# Minibinder substitutions against the AWN CUB domain

The target was the CUB domain of carbohydrate-binding protein AWN from Sus scrofa.

Target sequence: CGGVLRDPPGKIFNSDGPQKDCVWTIKVKPHFHVVLAIPPLNLSCGKEYVELLDGPPGSEIIGKICGGISLVFRSSSNIATIKYLRTSGQRASPFHIYYYAD

Starting binder sequence: SVWNRNVNLPRFFAVVLLMTADSGGPEVRRARARVESGELSPGSLDDLRELRRLLERVARRAPEDADLISAALRVIDEEIARIERNQ

The two are predicted to dock like this:
Amino acid sequence: CGGVLRDPPGKIFNSDGPQKDCVWTIKVKPHFHVVLAIPPLNLSCGKEYVELLDGPPGSEIIGKICGGISLVFRSSSNIATIKYLRTSGQRASPFHIYYYAD
Amino acid sequence: SVWNRNVNLPRFFAVVLLMTADSGGPEVRRARARVESGELSPGSLDDLRELRRLLERVARRAPEDADLISAALRVIDEEIARIERNQ
């Protein structure tokens, strides 16, 4: 799970696996911005969540999500990061997040 | 708000239509071309409603795209509400 994604429009997919932490870094061309389309997530709140970062790993966390409504976010730079975290023993809930360059 | 106002809506909907084109077929491909040309505009209330109806049809026949379409429908509904408040 995780990795660096440099392609035109695409999606990330989360599924159950051995890793508790997955990190996707989306990089687009300079002077373009990453747009994320995040459907309503159906995670086990308190046990798993998604962090959105405006930039590479280590950047400011702009959102922490386990459920709720759909969201659209546009990064301030050409990089955005999605982190998925879960507690030990929690099965990973499947989800997709969609991305494009703007 | 939930959607970011800096998002280029024509480009966003063109991408949604591109990513659903296999499931949505020729109807979706034609709509994408119309969005890209400006003939179908998310600045227009009538055109937003047309996009809404199209995406609802695609979601019914292609559940694998439901998550992306749900996000797009929320953007449409918020933009419709914004336009109606300003009329």
């Amino acid at each position: 799970c995780g990795g660096v994604l440099r392609d035109p429009p695409g999606k990330i997919f989360n599924s159950d696996g051995p890793q508790k932490d997955c990190v996707w870094t989306i990089k687009v061309k300079p002077h373009f911005h990453v747009v994320l389309a995040i459907p309503p997530l159906n995670l086990s709140c308190g046990k798993e969540y998604v962090e959105l970062l405006d930039g590479p790993p280590g950047s400011e966390i702009i959102g922490k999500i386990c459920g709720g409504i759909s969201l659209v976010f546009r990064s301030s730079s050409n990089i955005a990061t999605i982190k998925y975290l879960r507690t030990s023993g929690q099965r990973a809930s499947p989800f997709h997040i969609y991305y494009y360059a703007d | 708000s939930v959607w970011n106002r800096n998002v280029n809506l024509p480009r966003f909907f063109a991408v949604v239509l591109l990513m659903t084109a296999d499931s949505g077929g020729p109807e979706v491909r034609r709509a994408r071309a119309r969005v890209e040309s400006g003939e179908l505009s998310p600045g227009s209330l009538d055109d937003l409603r047309e996009l809404r109806r199209l995406l609802e049809r695609v979601a019914r026949r292609a559940p694998e795209d439901a998550d992306l379409i749900s996000a797009a429908l929320r953007v449409i509904d918020e933009e419709i509400a914004r336009i109606e408040r300003n009329q």

All structures and binding outcomes here were computed predictions, and none was measured experimentally.

## 1. N8E

The first variant replaced Asn8, a binder loop residue whose backbone hydrogen-bonded to target Asp102, with glutamate. Predicted affinity decreased, and the starting design remained the template, the best design so far and the base for the next substitution. The variant could not be placed reliably on the target. Because the original bond came from the backbone, asparagine may have helped indirectly, by shaping the loop.

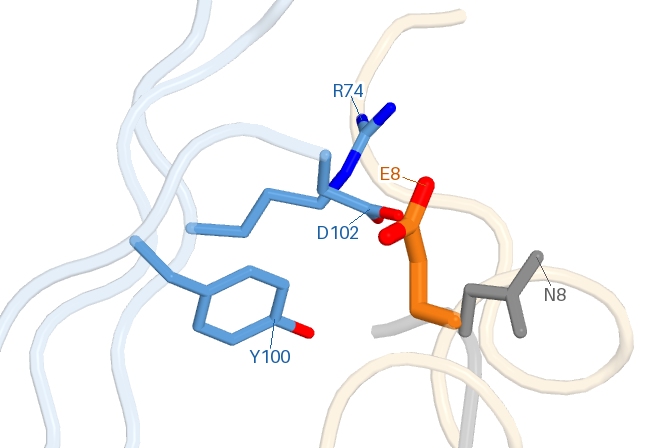
N8E laid onto the template's pose, with the old side chain gray, the new one orange, and target Arg74, Tyr100 and Asp102 blue. Each close-up shows one of several predicted models, with close polar atoms joined by dashes; some don't hold up in repeat predictions, and the text doesn't count them.

## 2. R11W

Arg11, in the binder's first helix, lay against target Tyr100 and formed a salt bridge with target Asp102. Substituting tryptophan was predicted to destabilize the complex severely. No dependable binding arrangement emerged. A rigid, uncharged ring system was probably a poor match for a site that had held a flexible, positively charged chain.

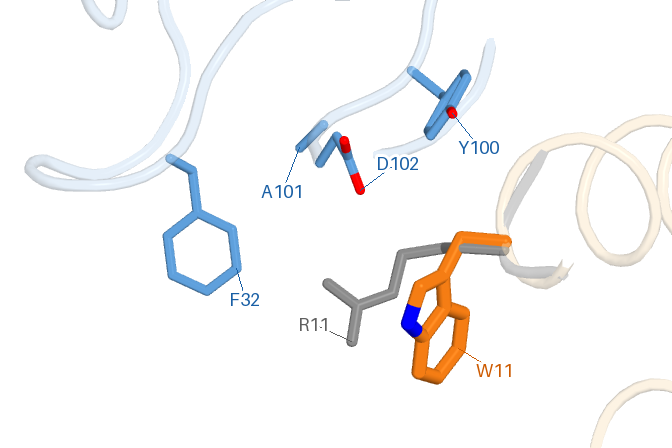
R11W overlaid on the template's pose, with target Phe32, Tyr100, Ala101 and Asp102.

## 3. F12Y

Tyrosine added a hydroxyl to binder Phe12, a helix 1 residue in contact with target Val72 and Tyr100. Predicted affinity decreased sharply, and the binder's position became uncertain. A likely reason was the cost of burying a polar group against a hydrophobic surface without a hydrogen-bonding partner.

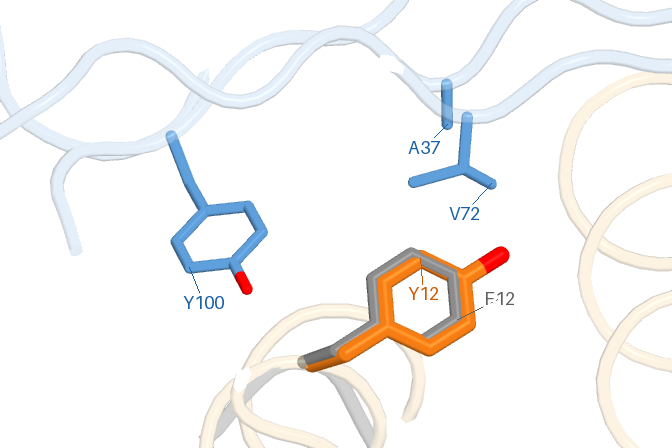
F12Y superimposed on the template's pose, beside target Ala37, Val72 and Tyr100.

## 4. D67F

In binder helix 4, Asp67 rested against target Pro39 and was changed to phenylalanine. The substitution was predicted to destabilize the complex, and its contacts could not be assigned with confidence. Aromatic rings often stack well on proline, but this one may have been too bulky for the space available.

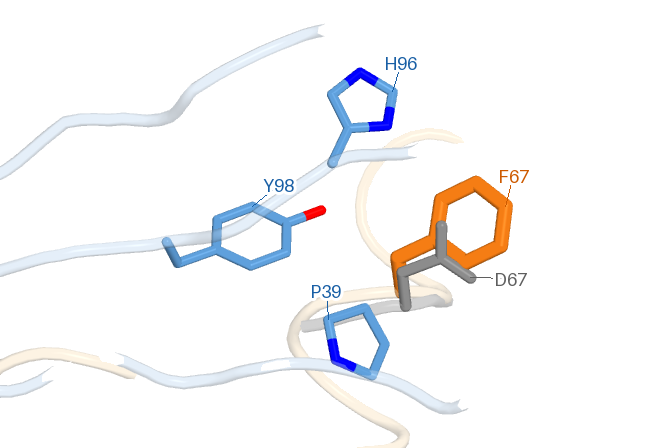
D67F with target Pro39, His96 and Tyr98.

## 5. N8S

Serine took the place of binder Asn8, the loop residue with a backbone hydrogen bond to target Asp102. A large decrease in predicted affinity followed, with no well-defined complex. Serine is small and polar and offers the same backbone groups, which suggested that the loop depended on something more particular in asparagine's shape or conformational preferences.

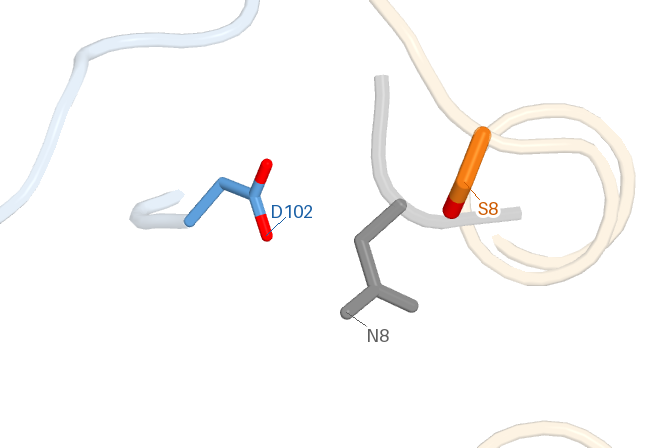
N8S beside target Asp102.

## 6. R11N

This variant shortened binder Arg11, the partner of target Tyr100 and Asp102, to asparagine. It was predicted to destabilize the complex greatly, so the starting design was still the template. The binding geometry was unresolved. Asparagine probably lacked both the length to lie along the tyrosine ring and the charge to complement the nearby aspartate.

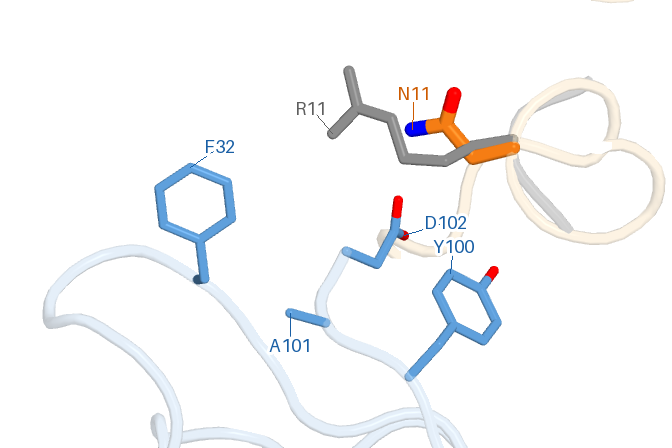
R11N laid onto the template's pose, with target Phe32, Tyr100, Ala101 and Asp102.

## 7. R11K

Lysine was substituted for binder Arg11, which touched target Tyr100 and paired with target Asp102. Predicted affinity increased, and this variant became the template.

Lys11 kept the Tyr100 contact but not the salt bridge, and elsewhere binder Arg74 lost its contact with target Ile69. These losses did not explain the gain. Taken with the tryptophan and asparagine variants, the result suggested that a long, flexible, positive side chain mattered more than the salt bridge itself.

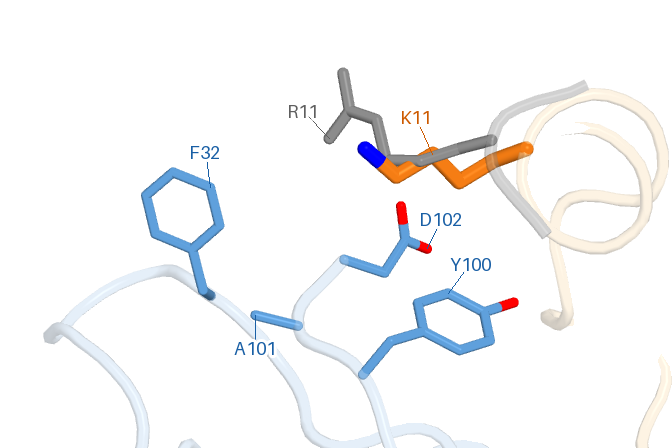
R11K with target Phe32, Tyr100, Ala101 and Asp102.

## 8. D46R

Asp46, in binder helix 3, had no consistent contact with the target, and arginine reversed its charge. The change was predicted to stabilize the complex and joined R11K in the template. Arg46 made no lasting target contact either, so the interface offered no direct explanation. An effect on the binder's own fold or overall charge was possible.

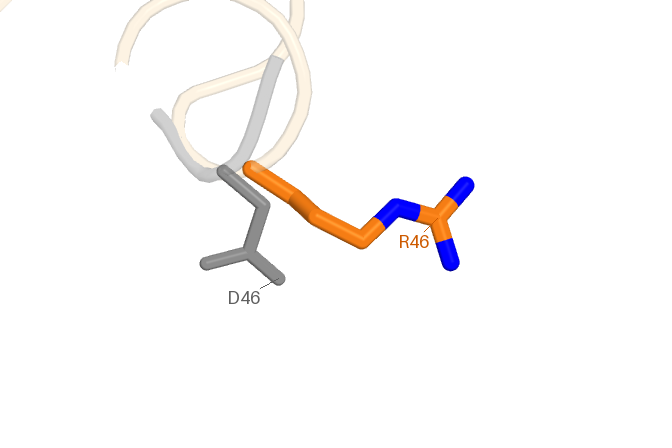
D46R, with no target residue near enough to be drawn.

## 9. F12L

Binder Phe12, which sat against target Val72 and Tyr100, was exchanged for leucine. Predicted affinity decreased steeply, and no trustworthy placement was found. Since leucine is also hydrophobic, that property alone seemed insufficient. Together with F12Y, this pointed to a need for a flat aromatic ring with no polar tip.

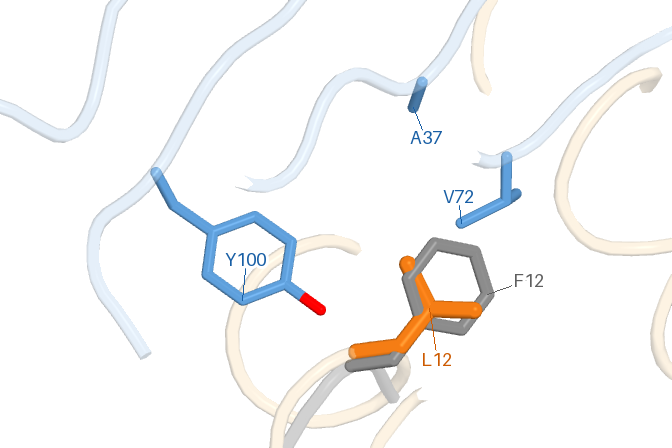
F12L among target Ala37, Val72 and Tyr100.

## 10. V7F

Val7, a binder loop residue touching target Val72, was enlarged to phenylalanine. This was predicted to destabilize the complex strongly.

Phe7 reached target Val35, Val72 and Arg74. Binder Lys11 left target Tyr100 and hydrogen-bonded to the backbone of target Ala101. Binder Met19 gained a contact with target Tyr98, and binder Arg74 a hydrogen bond to the backbone of target Ser70. The larger ring may have displaced Lys11 and disturbed the fit around Tyr100, at a cost the added contacts did not repay.

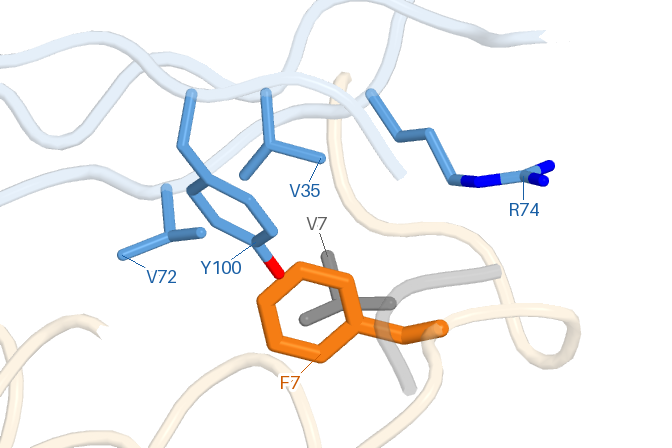
V7F with target Val35, Val72, Arg74 and Tyr100.

## 11. L68R

Arginine replaced Leu68, which leaned on target Tyr98 from binder helix 4. The result was a large decrease in predicted affinity, without a reliable model of the new contacts. The substitution probably removed a close hydrophobic fit and put a charge where water could not easily reach it.

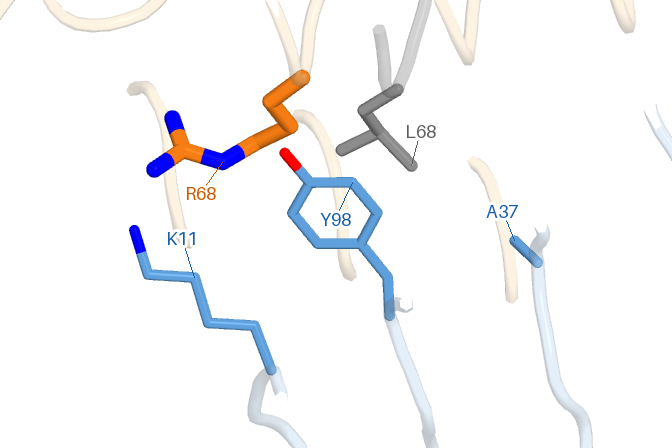
L68R with target Lys11, Ala37 and Tyr98.

## 12. N6E

The binder's loop residue Asn6 lay against target Arg74 and was changed to glutamate. Predicted affinity decreased markedly. Glutamate could in principle have paired with that arginine, but the complex was too uncertain to show such a bridge. The loop may have needed the shorter, neutral amide more than it needed an opposite charge.

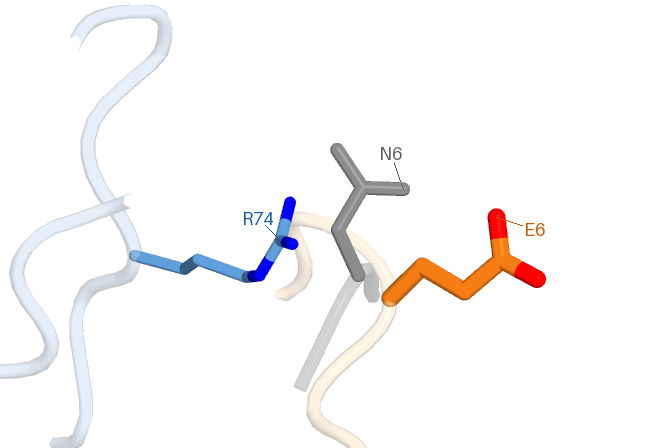
N6E beside target Arg74.

## 13. V7S

Here binder Val7, in contact with target Val72, became serine. The substitution was predicted to destabilize the complex substantially and left the binder's orientation in doubt. Serine likely gave up the hydrophobic contact between the two valines. With V7F, this suggested that the position called for a nonpolar side chain of modest size.

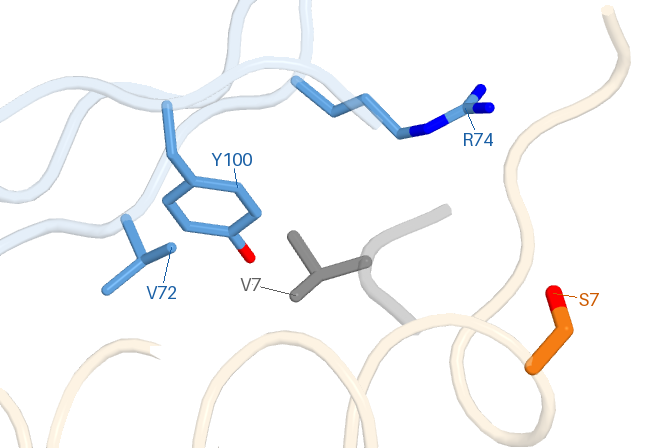
V7S overlaid on the template's pose, with target Val72, Arg74 and Tyr100.

## 14. K11I

Isoleucine replaced the template's Lys11, which ran alongside target Tyr100. Predicted affinity decreased by a wide margin, and no clear binding mode was obtained. Isoleucine is shorter, branched and uncharged, so the result fitted the inference that this site favored reach, flexibility and positive charge over hydrophobicity alone.

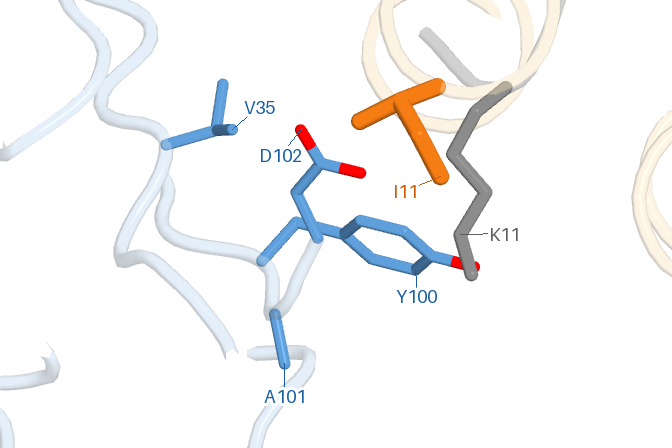
K11I with target Val35, Tyr100, Ala101 and Asp102.

## 15. N8R

In the current template, binder Asn8 only grazed target Tyr100 and Asp102. Changing it to arginine was predicted to destabilize the complex severely, and the new contacts could not be established. Acidic, small polar and basic replacements had now all fared worse. Such sensitivity at a residue with so little target contact suggested a role in holding the loop's shape.

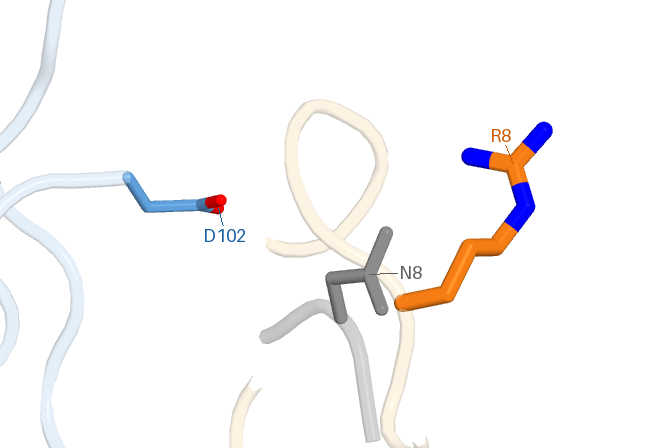
N8R superimposed on the template's pose, near target Asp102.

## 16. N4T

Binder Asn4, a loop residue that touched target Val72 and hydrogen-bonded to its backbone, was replaced with threonine. Predicted affinity decreased, and the template was kept.

Thr4 made a backbone-to-backbone hydrogen bond with target Val72. Binder Trp3 gained a similar bond with target Phe73 and a contact with target Gly63, while the backbone of binder Asn6 bonded to target Arg74. Threonine's preference for extended conformations may have encouraged this strand-like pairing, but the added bonds did not account for the decrease.

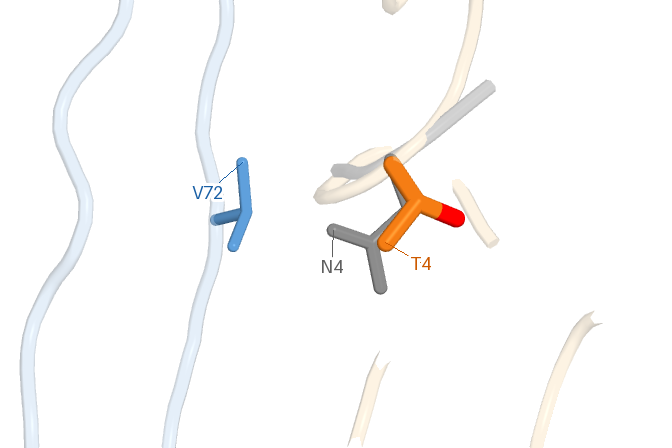
N4T beside target Val72.

## 17. A71V

Ala71, in binder helix 4, made only glancing contact with target Ile38 and Ser70 and was changed to valine. Predicted affinity increased greatly, and the substitution was carried forward with R11K and D46R.

Val71 settled against target Pro39 and Ser70. Binder Val2 gained a contact with target Ser70 and a backbone-to-backbone hydrogen bond with target Val72, and binder Met19 met target Tyr98. The two extra methyl groups probably filled a gap, which may have helped seat the rest of the interface.

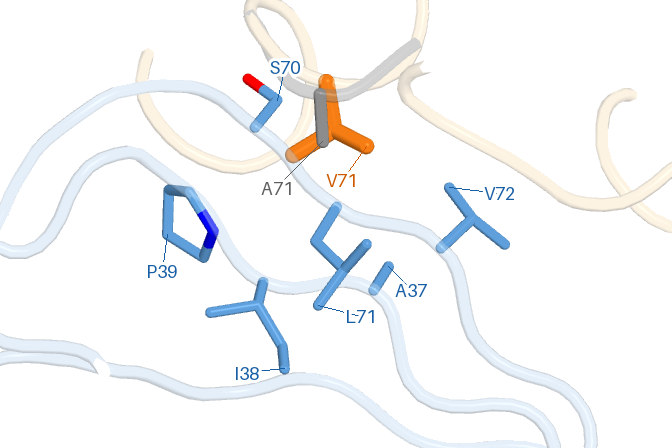
A71V with target Ala37, Ile38, Pro39, Ser70, Leu71 and Val72.

## 18. L18A

Leu18, in binder helix 1, lightly brushed target Pro9 and was trimmed to alanine. Predicted affinity was essentially unchanged, and the template retained leucine. Ala18 had no persistent target contact, suggesting that this position lay at the rim and contributed little.

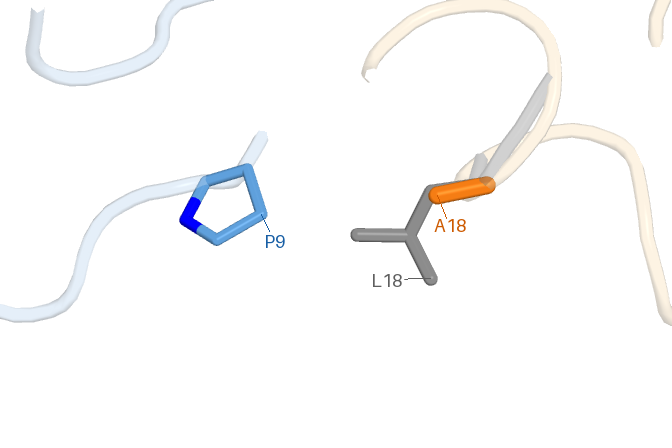
L18A near target Pro9.

## The best design and what the predictions favored

The best design was variant 17, which combined R11K, D46R and A71V. Its interface was modelled with confidence, and its predicted affinity was far above that of the starting design.

Final binder sequence: SVWNRNVNLPKFFAVVLLMTADSGGPEVRRARARVESGELSPGSLRDLRELRRLLERVARRAPEDADLISVALRVIDEEIARIERNQ

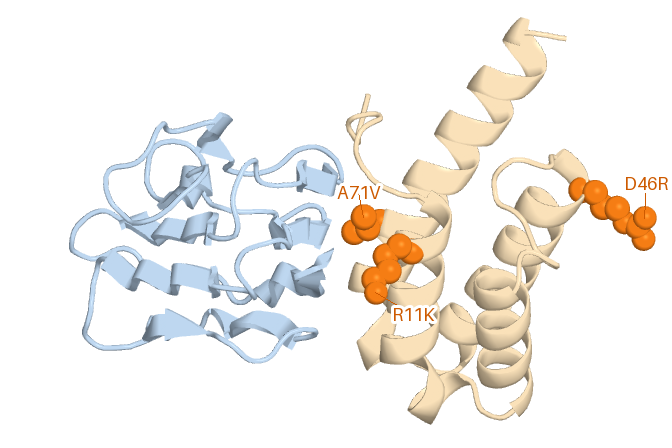
The whole final complex, with the target pale blue, the binder pale orange and the side chains that differ from the start as orange spheres.

The predictions favored a binder that closely covered the target's strand residues Val72, Tyr98 and Tyr100, along with Pro39 and Ser70 in the neighboring loops. In binder helix 1, this meant phenylalanine at position 12 against target Val72 and Tyr100, and a long, flexible, positive side chain at position 11, with lysine preferred to arginine. In helix 4, it meant valine at 71 against target Pro39 and Ser70, leucine at 68 on target Tyr98, and a small polar aspartate at 67, which hydrogen-bonded to Tyr98 in the final model.

In the binder's N-terminal loop, the predictions favored a compact hydrophobic valine at position 7 and asparagine at 4, 6 and 8. Away from the interface, arginine was preferred to aspartate at 46, for reasons that remained unclear. Binder Val2, Trp3, Val15, Met19 and Arg74 also touched the target in the final model, but their preferences were untested.

The predictions argued against bulky rings at binder positions 7, 11 and 67, polar or charged groups at 7, 12 and 68, and loss of the ring at 12 or the charge at 11. Placing an opposite charge near target Arg74 or Asp102 from the loop was also unfavorable, and extra contacts did not by themselves raise predicted affinity. The largest predicted gain came from modestly enlarging a nonpolar side chain that had only just reached the target.